Designing a minibinder against HU-beta

A phenylalanine on a beta strand, with two more phenylalanines for company, marks the hydrophobic middle of this site on DNA-binding protein HU-beta from Alicyclobacillus. A 66-residue minibinder meets the site with two helices.

Target sequence: MTKEELLREVESRCGEKSAVVHRVVQALIETMSDAVSQGERVPLVPFGIFEPVERAARLCRNPKTGEFMEVPAYQSVRFKLSKKLKTRVN

Starting binder: SPSEELIKNFRFLEKEYKKIEKLAKKEKDKERKKELESELDNYRFVLLILLAMIERVKKKEAAINQ

Co-folded model of the target and the binder:
Amino acid sequence: MTKEELLREVESRCGEKSAVVHRVVQALIETMSDAVSQGERVPLVPFGIFEPVERAARLCRNPKTGEFMEVPAYQSVRFKLSKKLKTRVN
Amino acid sequence: SPSEELIKNFRFLEKEYKKIEKLAKKEKDKERKKELESELDNYRFVLLILLAMIERVKKKEAAINQ
Repeated sequence: MTKEELLREVESRCGEKSAVVHRVVQALIETMSDAVSQGERVPLVPFGIFEPVERAARLCRNPKTGEFMEVPAYQSVRFKLSKKLKTRVN
Repeated sequence: SPSEELIKNFRFLEKEYKKIEKLAKKEKDKERKKELESELDNYRFVLLILLAMIERVKKKEAAINQ
């Protein structure tokens, strides 16, 4: 499924204009990303939780040149899927 | 990578969504169909958020690796 397909389904269900739906979704993403960047966990019940994850600095081999390069440490996001959802039978 | 983990979560929830979608199409009871369609709306929401987050995380990963 694509973002466009999902947006069209949401628009059909709620009857709002595409521009409104896109704007709300974008604002929600920015808000959640800011919260996680500040070290917060953002739950989406019953599906799971967005939380910060740190990636350590590491040396990687450049596939084009074969030379080692340093990838610096950075913060990213993971989604911890609900255990209850994984065991649900439908 | 962080983006790969998010994609795995998306694929899992997408499979669950499609199962529920198929059930909703076959359901004859109005109340059960309404409950299934409400659940589909919840899945559409989380799937949309995951796709947008994957896009943001992928852009960050590309910027780090250039």

Every structure here is modelled, and every outcome is predicted from those models rather than measured. Each step edits the incumbent, the best binder so far, and its edits carry forward only if they improve on it. Edited positions up to 23 lie in the binder's first helix, and those from 37 onward in its second.

Binder F12 rests on target L81 and L85, while E61 grazes target Y74. Is F12Y+E61I a help, a hindrance, or neither for binding? A predicted hindrance. Y12 keeps target L81 but loses L85, and I61 remains peripheral. The added hydroxyl may suit this leucine patch poorly, though neither edit is tested alone.

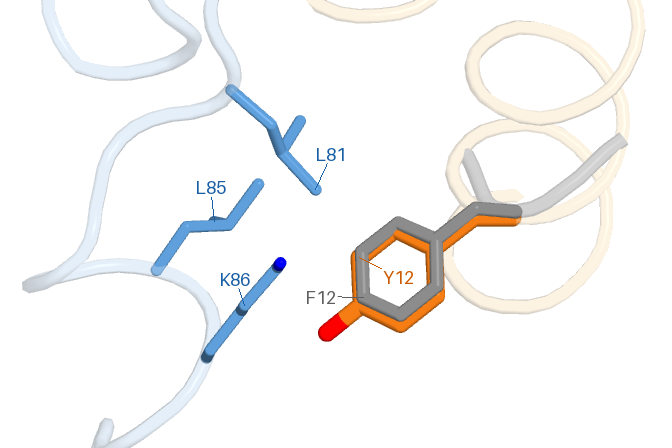
F12Y near target L81, L85 and K86, with the old side chain gray, the new one orange and target residues blue. Dashes in these pictures mark polar contacts in a single prediction; only those that persist from model to model count as bonds in the text.

Binder F10 brushes target M1, Y43 lies against target F47, and L51 meets target T2 and K3. How would F10D+Y43R+L51W change the interaction? It is predicted to weaken it greatly. D10 has no stable partner, R43 retains target F47, and W51 keeps only target K3, which loses its salt bridge to binder E55. New charges near nonpolar surface, or tryptophan's bulk, could be responsible.

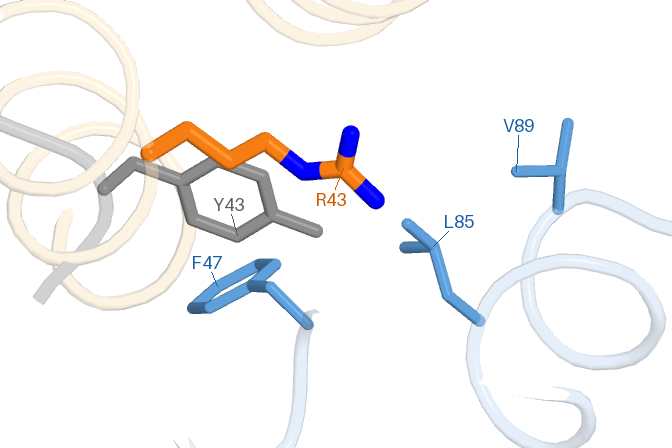
Y43R beside target F47, L85 and V89.

Binder E16 just reaches target N90, L23 has no lasting contact, and N42 touches target F47. Is E16I+L23M+N42D expected to increase affinity? No; essentially no change is expected, so the incumbent stays. I16 picks up target V89, M23 stays free, and D42 still meets target F47. These positions appear to allow some variety.

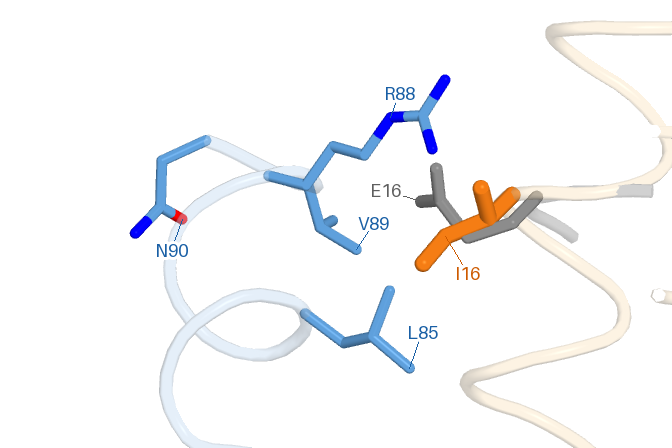
E16I with target L85, R88, V89 and N90.

Binder L6 sits against target R78 and F79, V46 against target F47, and M53 against target F50 and V77. What is your verdict on L6M+V46M+M53F? A predicted help, and this becomes the incumbent. M6 contacts target F50, V77 and R78; M46 spans target L44, F47, F50 and F79; and F53 adds target M32 and S33. All three converge on target F50, probably filling the hydrophobic middle more completely, but their shares cannot be separated.

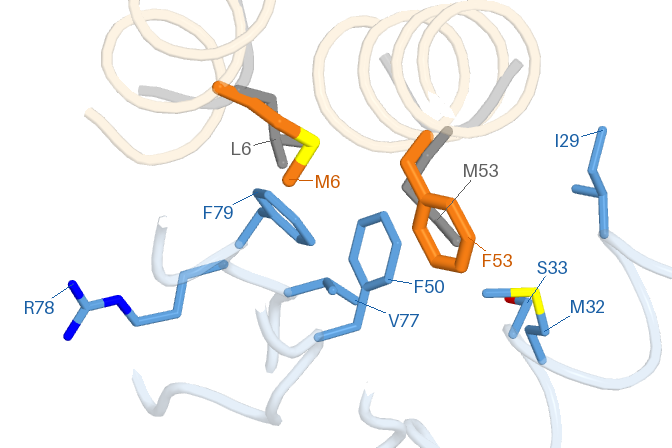
L6M and M53F among target M32, S33, F50, V77, R78 and F79.

Binder L51 touches target K3, while K60 leans on target Y74 and hydrogen-bonds to the backbone of target Q75. What would L51T+K60G do to the interaction? In the model, it likely wouldn't change it. T51 keeps target K3 and G60 lets go of its partners. The lysine's contacts may be dispensable, or offset by packing gained elsewhere.

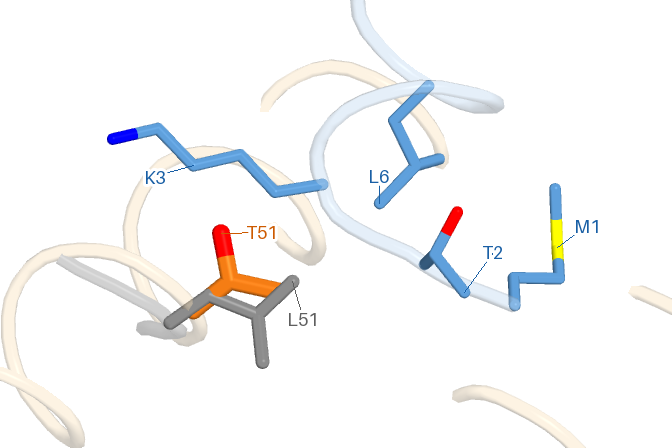
L51T near target M1, T2, K3 and L6.

Binder F45 meets target V10, L47 meets target L6, and I49 nestles among target M32, L44 and F50. Should F45M+L47F+I49Q raise affinity? No; a large decrease is expected. The binder can no longer be placed reliably, so its new contacts are unknown. Burying glutamine's polar amide among hydrophobic residues is a plausible cause, although the other edits may contribute.

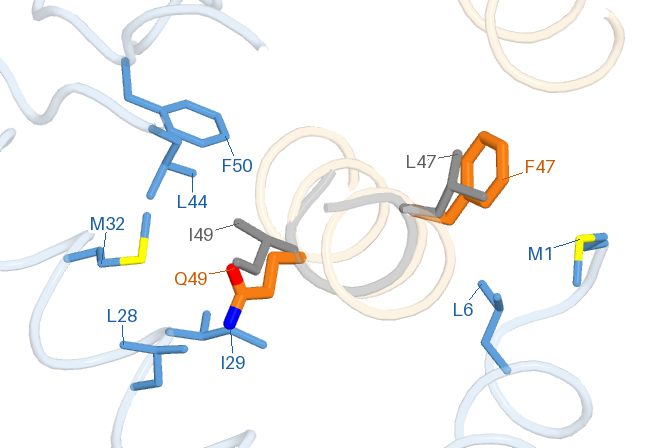
I49Q and L47F overlaid on the incumbent's pose, near target L6, M32, L44 and F50.

Binder N9 hydrogen-bonds to the backbone of target F79. Binder R44 touches target L6 and forms a salt bridge with target E9, close to the like-charged R13. Does N9R+R44H help binding, hinder it, or neither? It hinders predicted binding. R9 touches target F79 without the hydrogen bond, and H44 touches target E9 without the salt bridge. Simple contact may be a poor substitute for these polar pairings.

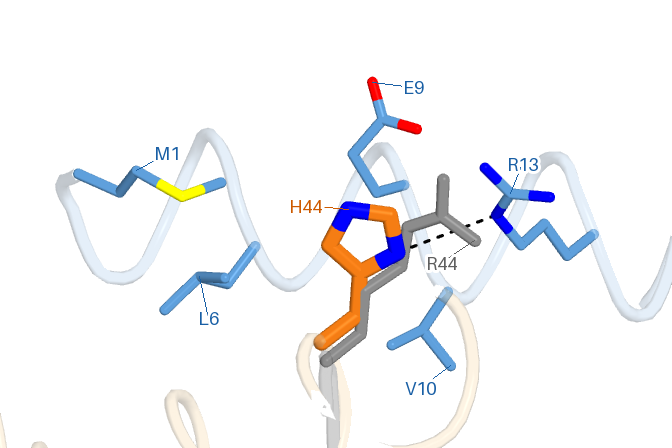
R44H beside target L6, E9, V10 and R13.

Binder Y17 rests on target M1 and hydrogen-bonds to target E9; E55 skims target K3, and V57 skims target S76 and V77. How would Y17F+E55D+V57D affect the interaction? It would weaken it, the model suggests. F17 keeps target M1 but lacks the bonding hydroxyl, D55 pairs with target K3, and D57 stays marginal. The lost hydrogen bond or aspartate's low helix propensity may outweigh the new salt bridge.

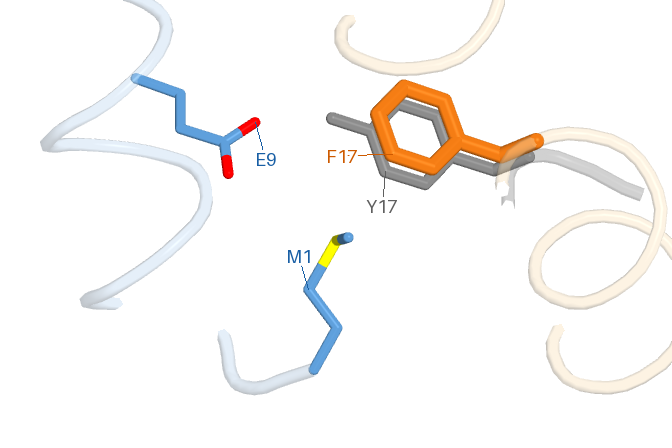
Y17F with target M1 and E9.

Binder K19 hardly reaches target V89, and L47 lies on target L6. Is higher affinity expected from K19A+L47I? No; it is expected to stay about level. A19 has no partner, while I47 touches target M1 and L6, apparently a conservative swap. Binder R44 loses its salt bridge here, so that bond alone does not seem to decide outcomes.

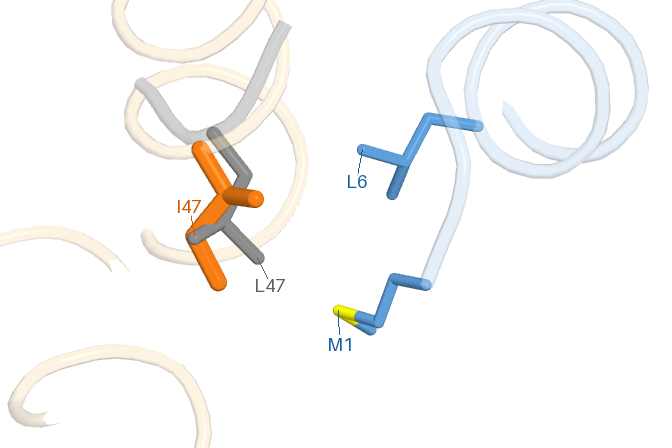
L47I next to target M1 and L6.

Binder P2 contacts target R55 and S76, while K18 has no settled partner. Would you call P2L+K18F a help, a hindrance, or neither? A help to predicted binding, and both edits carry forward. L2 lies against target V53 and R78, and F18 reaches target M1. Either or both may usefully extend nonpolar contact toward the ends of the first helix.

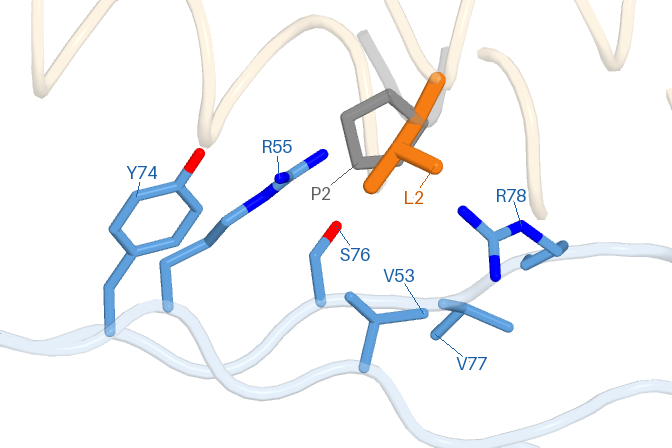
P2L near target V53, R55, S76 and R78.

Binder E16 now touches target V89, and F53 fits among target M32, S33, F50 and V77. How would the interaction respond to E16R+F53N? It is predicted to weaken sharply, and no dependable pose emerges. Replacing a large ring with a small amide probably leaves hydrophobic space unfilled, though R16 may share the blame.

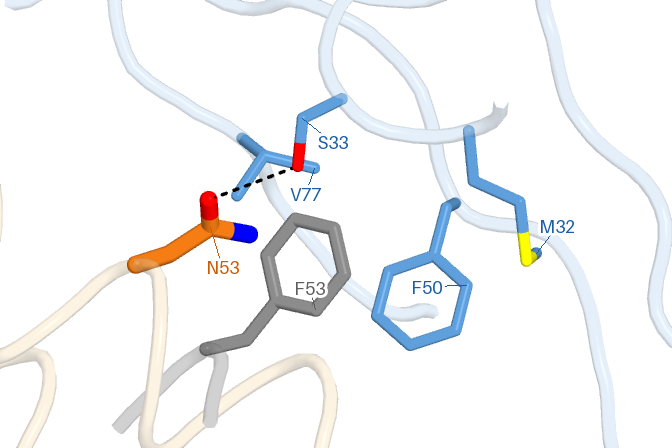
F53N among target M32, S33, F50 and V77.

Binder N9 and E14 hydrogen-bond to the backbones of target F79 and M1 respectively, and M46 spans target L44, F47, F50 and F79. Is N9H+E14D+M46I expected to increase affinity? No; a decrease is expected. H9 and D14 preserve both bonds, but I46 no longer reaches target F50. This suggests, without proving, that methionine's length matters.

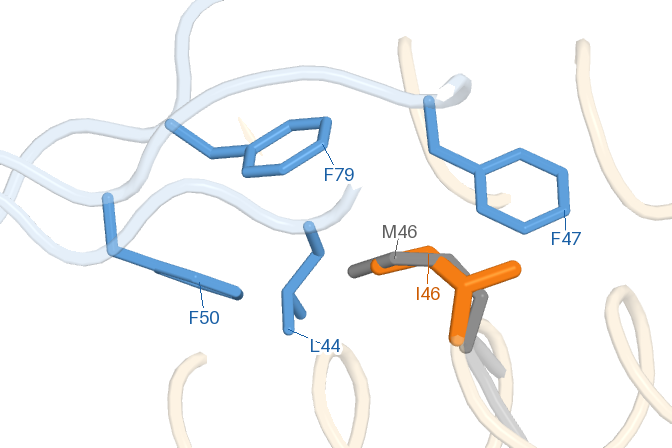
M46I with target L44, F47, F50 and F79.

Binder E16 contacts target V89, while F45 currently has no consistent partner. Is E16R+F45D helpful, harmful, or neutral? Very harmful to predicted binding. Neither new residue engages the target, the pose shifts, and binder Y17 loses its hydrogen bond. A carboxylate facing hydrophobic surface may be costly, although E16R again confounds the reading.

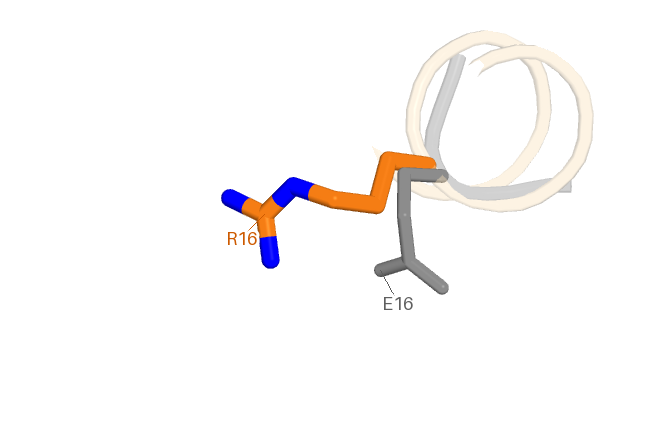
E16R, with the old binder overlaid on the new pose and no target residue near enough to draw.

Binder F18 covers target M1, R44 touches target L6 and pairs with target E9, and K60 bonds to the backbone of target Q75. How would F18N+R44Q+K60I change the interaction? It would weaken it, by prediction. N18 disengages, Q44 trades the salt bridge for a hydrogen bond to target R13, and I60 meets target Y74 and S76. Since glycine was tolerated at 60, the losses at 18 and 44 seem likelier causes.

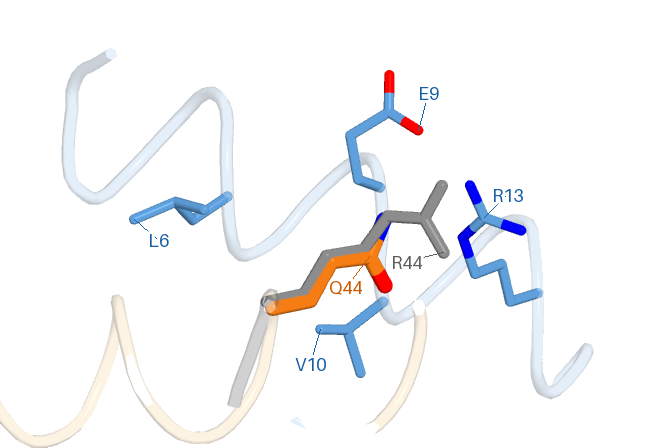
R44Q near target L6, E9, V10 and R13.

Binder F10 only grazes target M1, and neither K15 nor F45 holds a steady contact. Should F10K+K15R+F45I increase affinity? Yes, an increase is expected, making this the incumbent. K10 and R15 have no stable partners, but I45 meets target V10 and binder L48 regains target V25. Isoleucine may fit against the target's helices better than a ring, though the other edits could contribute.

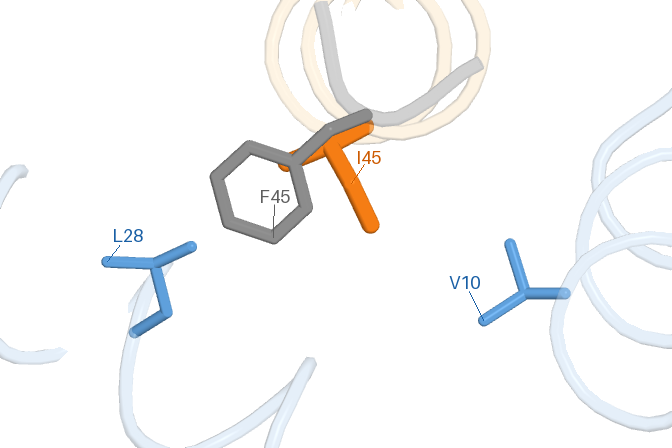
F45I beside target V10 and L28.

Binder E37 forms a salt bridge with target R13, while R44 forms one with target E9 and touches target L6 and V10. What is your verdict on E37K+R44M? A predicted hindrance. K37 scarcely reaches target R13, and M44 retains only packing with target L6 and E9. Both salt bridges disappear, suggesting that complementary charge is useful here.

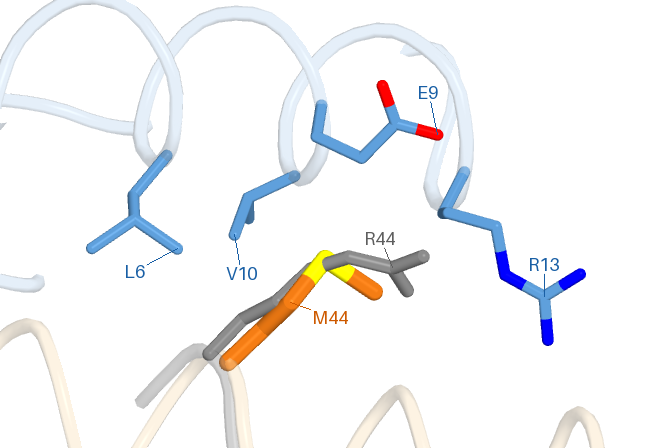
R44M with target L6, E9, V10 and R13.

Binder Y43 rests on target F47, and A52 on target I29. What would Y43P+A52I do to the interaction? It is predicted to weaken it. Both contacts survive and I52 adds target K3, so the edited residues' contacts don't explain the result. Proline may distort the helix, or isoleucine may crowd its neighbors.

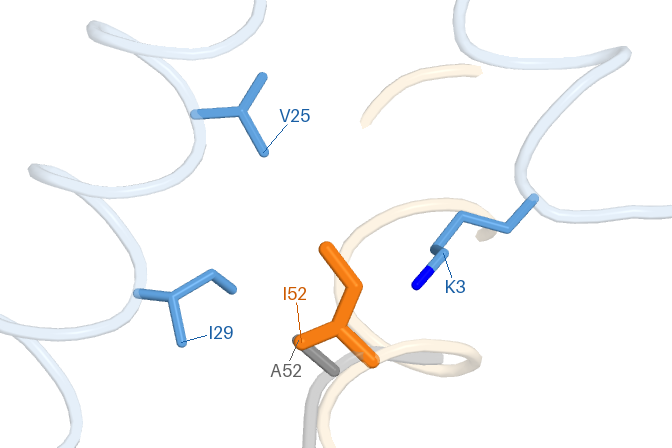
A52I near target K3, V25 and I29.

Binder M46 and F53 flank target F50, while L48 contacts target K3, L6, L7 and V25. Is M46W+L48K+F53L expected to raise affinity? No; a steep fall is expected, with no trustworthy pose to inspect. An oversized ring at 46, a buried charge at 48 and reduced filling at 53 are all possible causes.

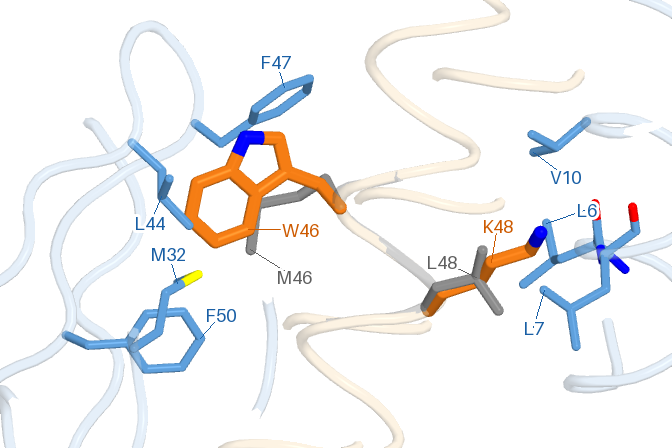
M46W and L48K overlaid on the incumbent's pose, near target L6, L7, L44, F47 and F50.

The best design combines L6M+V46M+M53F, P2L+K18F and F10K+K15R+F45I. It is predicted to bind far better than the start, with a confidently modelled interface.

Final binder: SLSEEMIKNKRFLEREYFKIEKLAKKEKDKERKKELESELDNYRIMLLILLAFIERVKKKEAAINQ

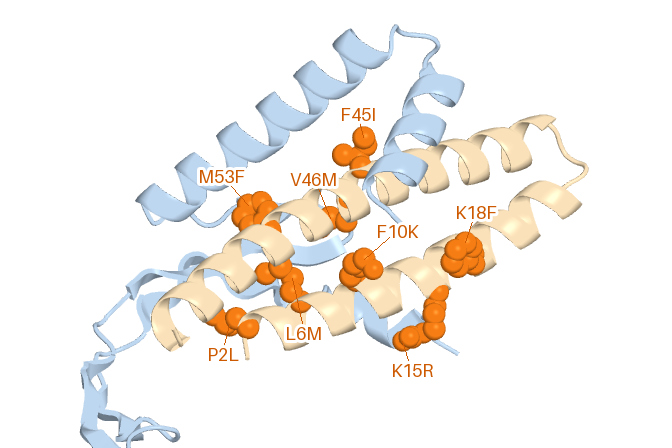
The whole final complex, with the target pale blue, the binder pale orange and side chains that differ from the start as orange spheres.

The predictions favor a well-filled hydrophobic center around target F47, F50 and F79. On the binder, that means flexible methionines at 6 and 46, phenylalanine at 53, and aliphatic residues at 49 and 50, with I45 and L48 facing the target's helices. Binder L2, F12 and F18 spread nonpolar contact outward. Because edits come in groups, these individual preferences remain inferences.

Around that center, the predictions favor keeping polar partners: binder N9 for the backbone of target F79, binder Y17 and R44 for target E9, and binder E37 and D41 for target R13. Binder positions 19, 23 and 42 look more forgiving. The changes to avoid are polar or charged side chains at binder positions 45, 48, 49 and 53, proline within the second helix, and giving up several polar pairings at once.